# Reshaping a minibinder for a SpoIIAA-like protein

The target was a SpoIIAA-like protein from Desulfoluna, or possibly one domain of it: MIDYIIEPEQALILIWNRGETSPRDTIRQLDAMRKDPDYSHDFDTITDITDLKTDFSRQDIVKMAQYSETLPIPKGAKVTRNAIVAPADRTFGTSRMYEQLTNGFVPFKVGVFRDWASALTWIGKNPDALDDLLKAS

The starting design was an 80-residue minibinder: SPNEPLTKDEIDWVKALKEVGQQMADARKKLIDGEDLSEEEFEKVKHARRKKKELQGELPKLLPEDNAENRAKQLAEAAQ

The site included helical target residues R24, I27, R28, D31, K63, Q66, Y67, E69, T70 and L101, plus loop residues L71, P72, K75, F105, V106 and P107. The binder met it with its first two helices and the loop between them.

All structures and outcomes here are unverified predictions, computed rather than measured. Each candidate was built on and compared with the template, meaning the best design so far.

## 1. Positions 49 and 56

The first candidate changed R to A at position 49 and Q to M at position 56, both in helix 2. Here's the deal: it was predicted to bind worse.

Binder R49 had hydrogen-bonded to the target's F105 backbone, whereas alanine could only rest against F105. M56 reached target I73, but the binder shifted, and its L37 and V45 lost touch with target Q66 and T70, respectively. Neither mutation could be blamed alone.

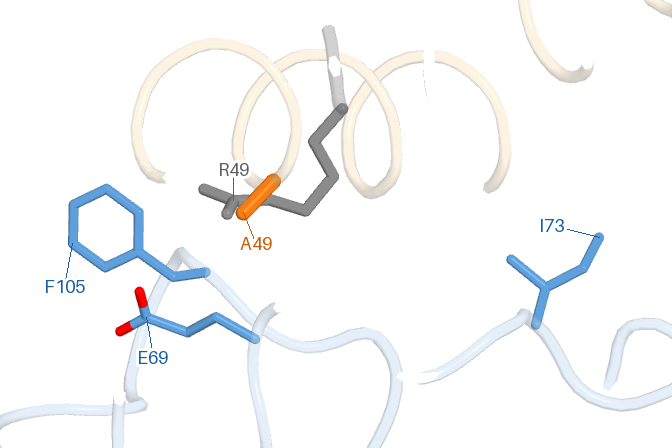
R to A at position 49 near target E69, I73 and F105, with the old side chain gray, the new one orange and target residues blue. Throughout, dashed lines are the polar contacts of just the one model drawn; the text follows the consensus of the predictions, so the two can differ.

## 2. Position 56

Changing Q to K at position 56 left the binder far less potent in the prediction.

Binder Q56 had only grazed target P74 and K75, yet with lysine the binder could not be placed reliably. A positive charge beside the target's K75 may have been repelled.

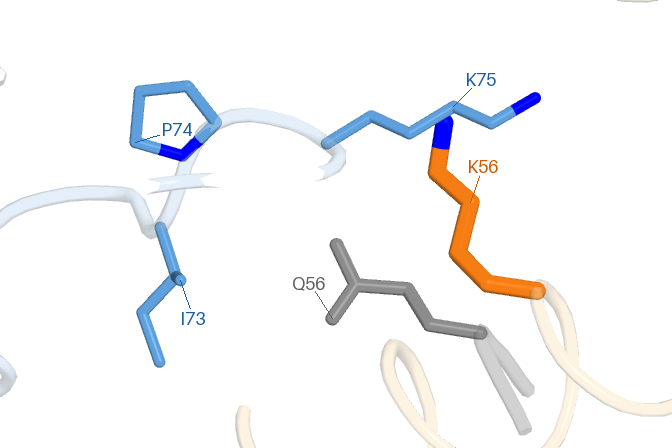
Q to K at position 56, near target I73, P74 and K75.

## 3. Positions 31 and 59

Following L to K at position 31 and L to G at position 59, the modelled complex showed severely impaired binding.

No dependable arrangement emerged. In helix 1, binder L31 had lain against target Q66 and Y67, an awkward spot for a charge. L59 had no lasting target contact, but glycine could have weakened helix 2.

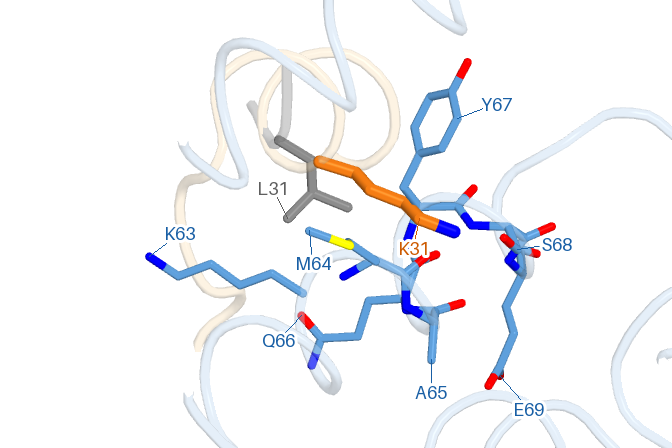
L to K at position 31, overlaid on the template's pose, near target K63 through E69.

## 4. Positions 20 and 42

With V to A at position 20 and F to H at position 42, the predicted grip tightened greatly.

Like phenylalanine, binder H42 in helix 2 lay against target Q66 and E69, but its polar ring added a hydrogen bond to E69. Binder V45 also gained contact with E69. Position 20, in helix 1, had no lasting target contact either way. Histidine was the likelier cause, though it was never tested alone. Both mutations entered the template.

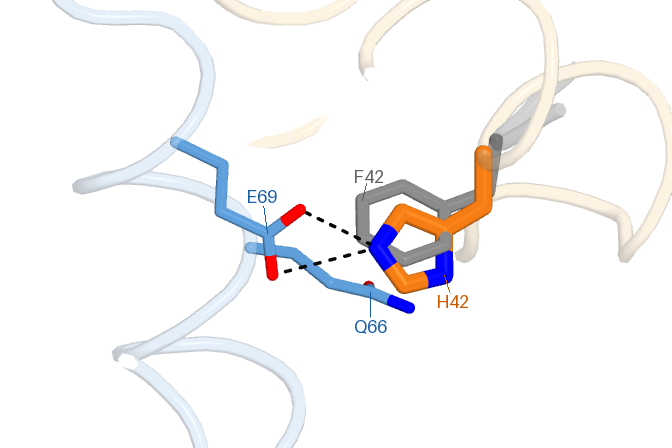
F to H at position 42, with target Q66 and E69.

## 5. Positions 28 and 32

Next came R to K at position 28 and I to K at position 32, both in helix 1. This variant was predicted to bind far worse.

It found no trustworthy placement. Binder R28 had touched target Y67, T70 and P72 and hydrogen-bonded to the T70 backbone, while I32 had touched target I27 and D31. Lysine lacks both arginine's broad, flat tip and isoleucine's oily branching, so either loss could have mattered.

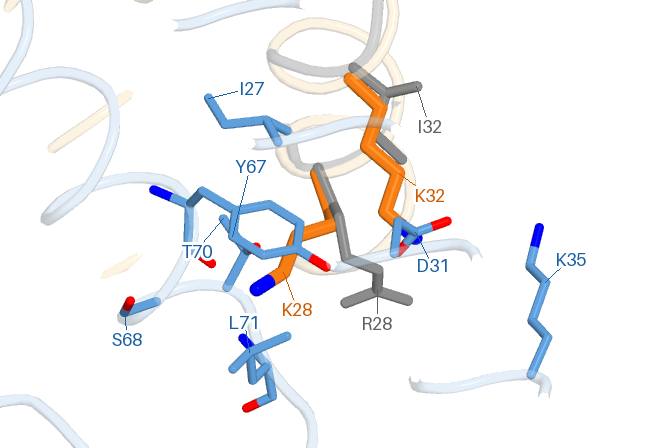
R to K at position 28 and I to K at position 32, overlaid on the template's pose, near target I27, D31, Y67 and T70.

## 6. Position 45

Changing V to F at position 45 made the binder much less potent, according to the model.

This helix 2 residue still touched target E69 and T70, but other contacts suffered. Binder M24 lost target T70, H42 no longer nestled against E69, and K46 lost F105. Although binder I32 gained target Y67, the ring was probably too bulky here.

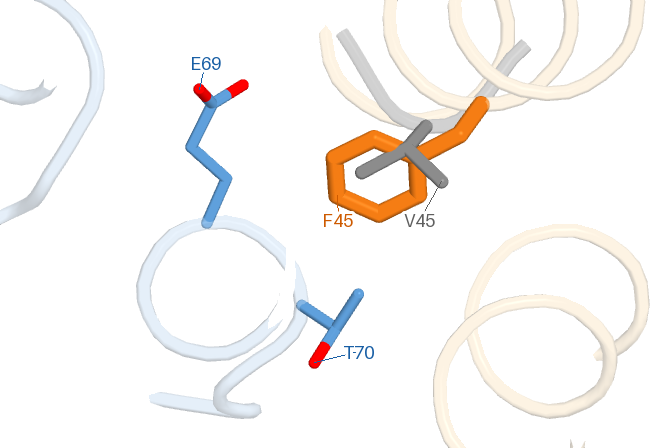
V to F at position 45, with target E69 and T70.

## 7. Position 46

Following K to R at position 46, the complex showed improved binding in the prediction.

Binder K46, in helix 2, had leaned on target F105. Arginine kept that contact and added a salt bridge to target E69. Since the charge was unchanged, its longer reach and forked tip probably let it serve both residues. R46 joined the template.

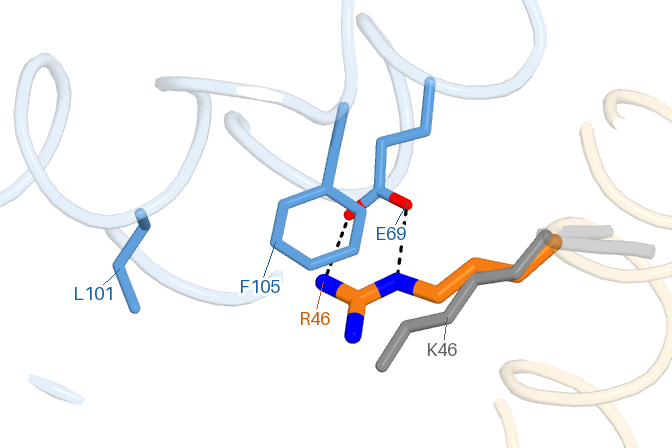
K to R at position 46, near target E69, L101 and F105.

## 8. Positions 32 and 33

With I to E at position 32 and D to E at position 33, the computed grip loosened sharply.

The binder adopted a different pose, where neither glutamate held a target contact. Gone were binder I32's contacts with target I27 and D31, and binder D33's backbone hydrogen bond to target R24. Repulsion between E32 and the target's D31 may have contributed.

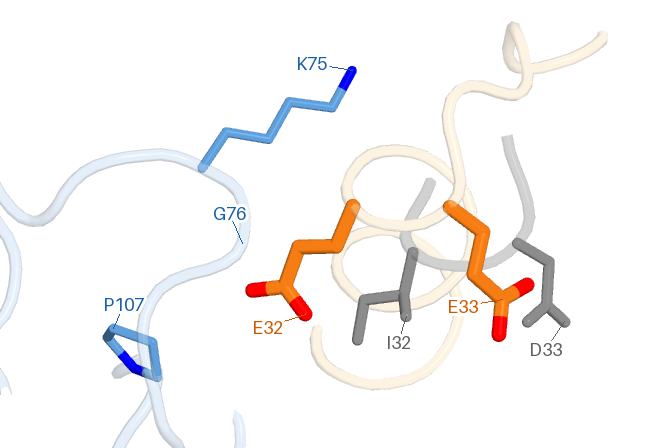
I to E at position 32 and D to E at position 33, with the old binder overlaid on the new pose, near target K75, G76 and P107.

## 9. Positions 37 and 46

This candidate changed L to Y at position 37 and R to I at position 46. The prediction was much worse binding.

Its placement was uncertain. Isoleucine could not reproduce binder R46's salt bridge to target E69, and tyrosine altered the shape of the loop residue that had touched target Q66. Either could have been responsible.

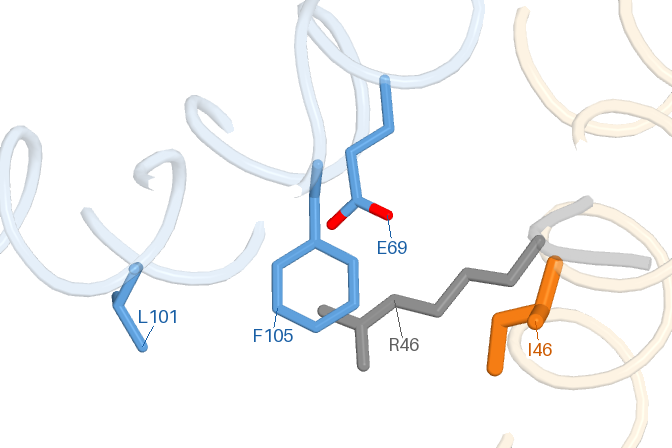
R to I at position 46, overlaid on the template's pose, near target E69, L101 and F105.

## 10. Position 37

On its own, L to M at position 37 rendered the binder far less potent in the model.

The binder docked differently, and M37 had no lasting replacement for leucine's contact with target Q66. Methionine is also hydrophobic, so leucine's branched shape may have been what mattered, perhaps by organizing the loop.

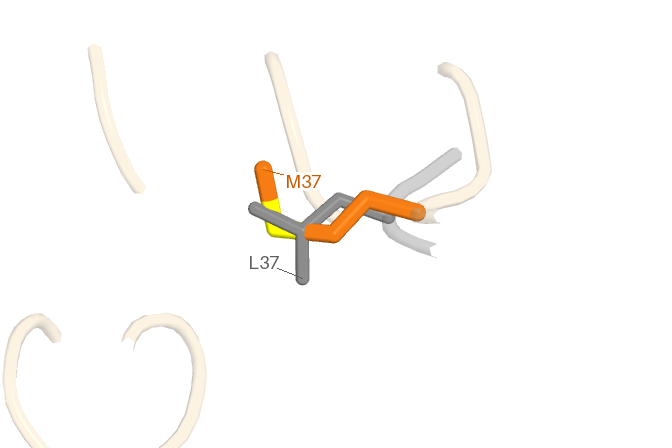
L to M at position 37, with the old binder overlaid on the new pose and no target residue close enough to draw.

## 11. Positions 31 and 57

Following L to P at position 31 and G to A at position 57, predicted binding was badly impaired.

No convincing complex formed. Proline removed the leucine that met target Q66 and Y67 and may have distorted helix 1. Binder G57 had no regular target contact, making proline the stronger suspect.

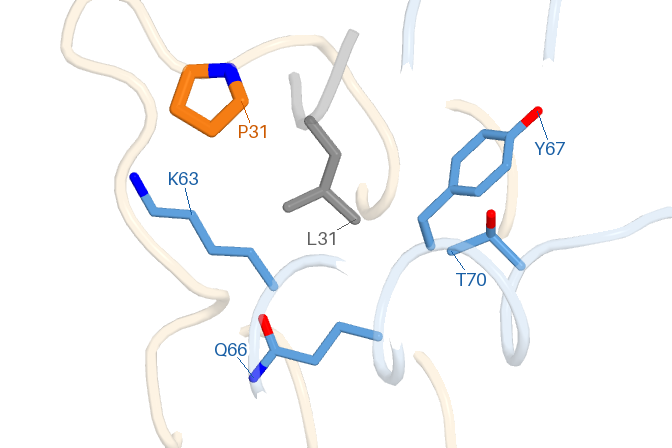
L to P at position 31, overlaid on the template's pose, near target K63, Q66, Y67 and T70.

## 12. Position 31

With L to N at position 31, the modelled grip loosened drastically.

Again the binder could not be placed reliably, this time from one mutation. Asparagine is close to leucine in size but polar. Together with the lysine and proline candidates, this suggested that the surface at target Q66 and Y67 favored a hydrophobic side chain on an intact helix.

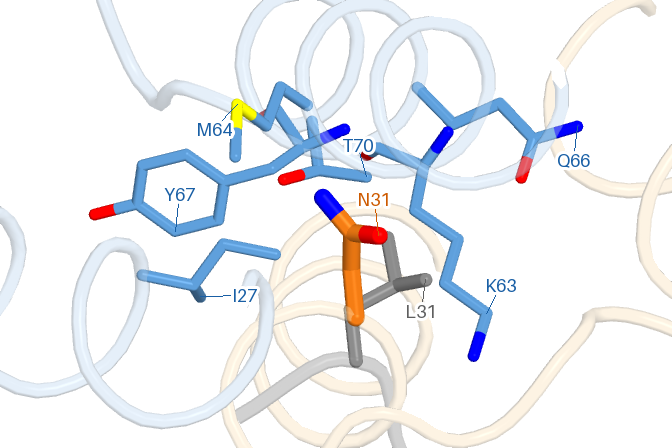
L to N at position 31, overlaid on the template's pose, near target I27, K63, M64, Q66, Y67 and T70.

## 13. Positions 49 and 76

Here the mutations were R to K at position 49 and A to M at position 76. The variant was expected to bind about the same.

Binder K49 preserved the hydrogen bond to the target's F105 backbone and traded contact with P107 for contact with E69, including its backbone. Position 76, in helix 3, had no lasting target contact either way. Neither mutation was kept.

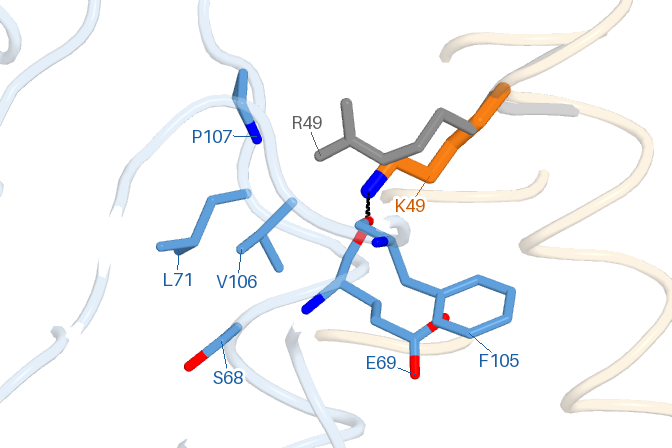
R to K at position 49, near target E69, F105, V106 and P107.

## 14. Positions 24 and 49

Combining M to I at position 24 with R to K at position 49 left predicted potency about equal.

In helix 1, binder I24 touched target T70 as methionine had, and K49 again bonded to the target's E69 and F105 backbones. Binder R28 lost target P72 and V45 lost E69, without evident net cost. The template stayed.

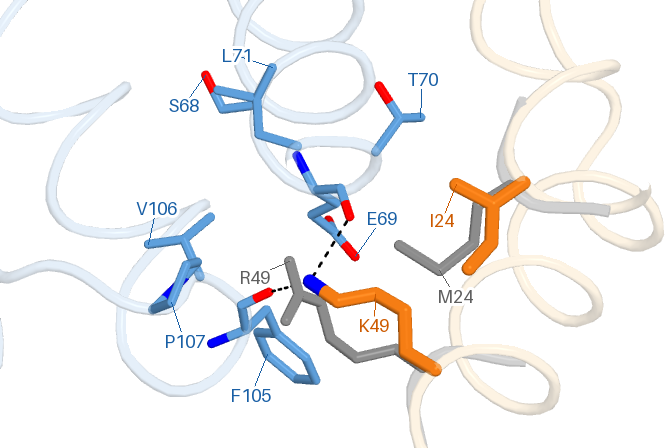
R to K at position 49 and M to I at position 24, near target E69, T70, F105 and P107.

## 15. Positions 24 and 76

Following M to I at position 24 and A to M at position 76, computed binding was essentially unchanged.

Binder I24 held target T70, while M76 again had no lasting contact. Binder R49 switched its hydrogen bond from the target's F105 backbone to that of L71, suggesting some freedom in its choice of partner. This pair was not retained.

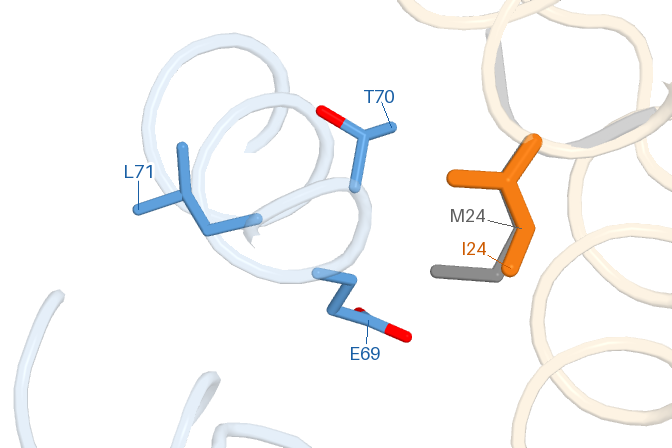
M to I at position 24, near target E69, T70 and L71.

## 16. Positions 32 and 34

With I to M at position 32 and G to Y at position 34, the predicted grip loosened greatly.

The model offered no dependable placement. Methionine may have fitted target I27 and D31 less well than isoleucine. Alternatively, replacing the loop glycine, which had skimmed target R24 and K63, may have crowded the interface or strained the turn.

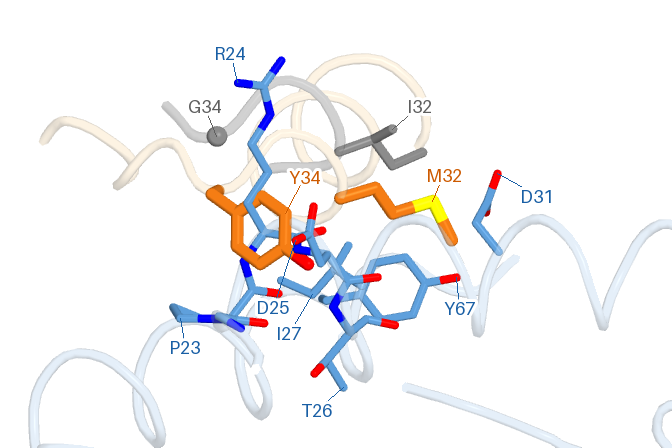
I to M at position 32 and G to Y at position 34, overlaid on the template's pose, near target R24, I27, D31 and Y67.

## 17. Position 24

This candidate carried only M to I at position 24. It was predicted to bind about as well as the template.

Isoleucine maintained the contact with target T70. Binder R28 lost target P72 and V45 lost T70, while R49 gained a bond to the target's L71 backbone. Either hydrophobic side chain apparently sufficed, and methionine stayed.

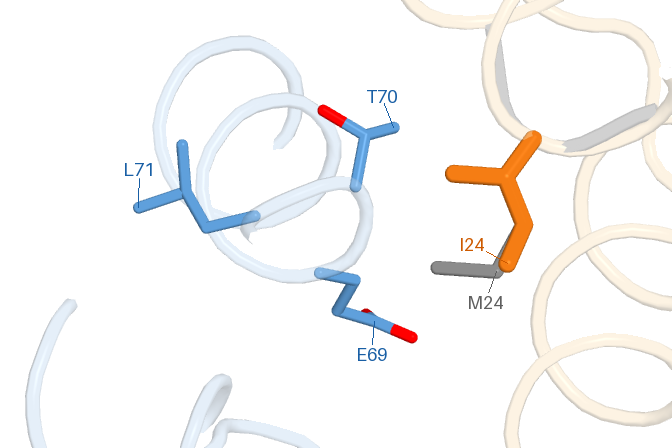
M to I at position 24, near target E69, T70 and L71.

## 18. Positions 49 and 57

Changing R to Y at position 49 and G to D at position 57 left the binder about equally potent in the model.

Binder Y49 spread across target I73, F105, V106 and P107 and hydrogen-bonded to the V106 backbone, while D57 had no regular contact. Binder R28 lost target P72 and H42 lost some contact with E69, perhaps offsetting the gains. Neither mutation was adopted.

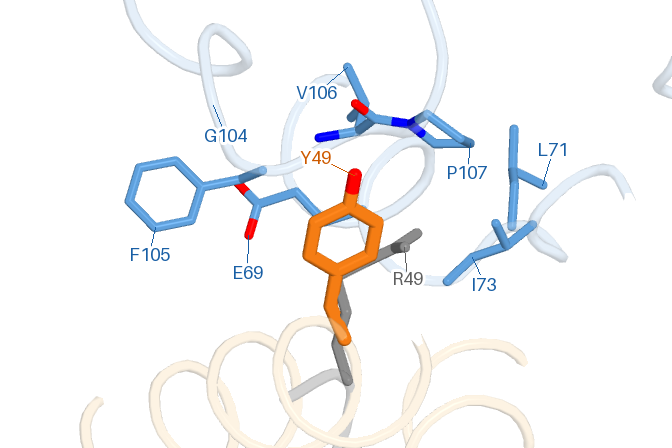
R to Y at position 49, near target I73, F105, V106 and P107.

## The final design

Candidate 7 was the best overall, carrying V to A at position 20, F to H at position 42 and K to R at position 46. It was predicted to bind far better than the start, with a confidently modelled interface.

Its sequence was: SPNEPLTKDEIDWVKALKEAGQQMADARKKLIDGEDLSEEEHEKVRHARRKKKELQGELPKLLPEDNAENRAKQLAEAAQ

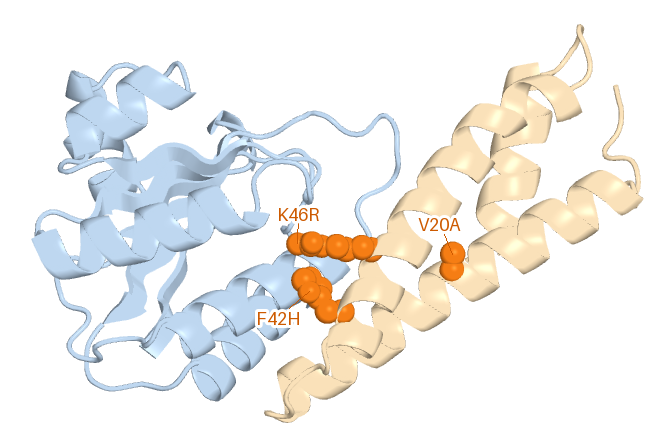
The whole final complex, with the target pale blue, the binder pale orange and side chains that differ from the start as orange spheres.

## What this target wants

The predictions favor polar partners for target E69: a hydrogen-bonding histidine at binder position 42, and an arginine at 46 that forms a salt bridge while touching target F105. Between them, position 45 favors compact valine over a bulky ring.

They also favor leucine at binder positions 31 and 37, against target Q66 and, for 31, Y67. Binder R28, on target Y67, T70 and P72, and I32, on target I27 and D31, look worth preserving, though neither was changed alone. Binder D36's salt bridge to target K63 was never tested.

There is more latitude at binder position 24, where methionine or isoleucine covers target T70, and at 49, where arginine, lysine and tyrosine can all hydrogen-bond to the target's loop backbone.

The predictions argue against polar residues or proline at binder position 31, even a mild swap to methionine at 37, and lysine at 56 beside target K75. Overall, they favor keeping the close fit at the end of helix 1 and its loop, while helix 2 supplies hydrogen bonds and positive charge around target E69.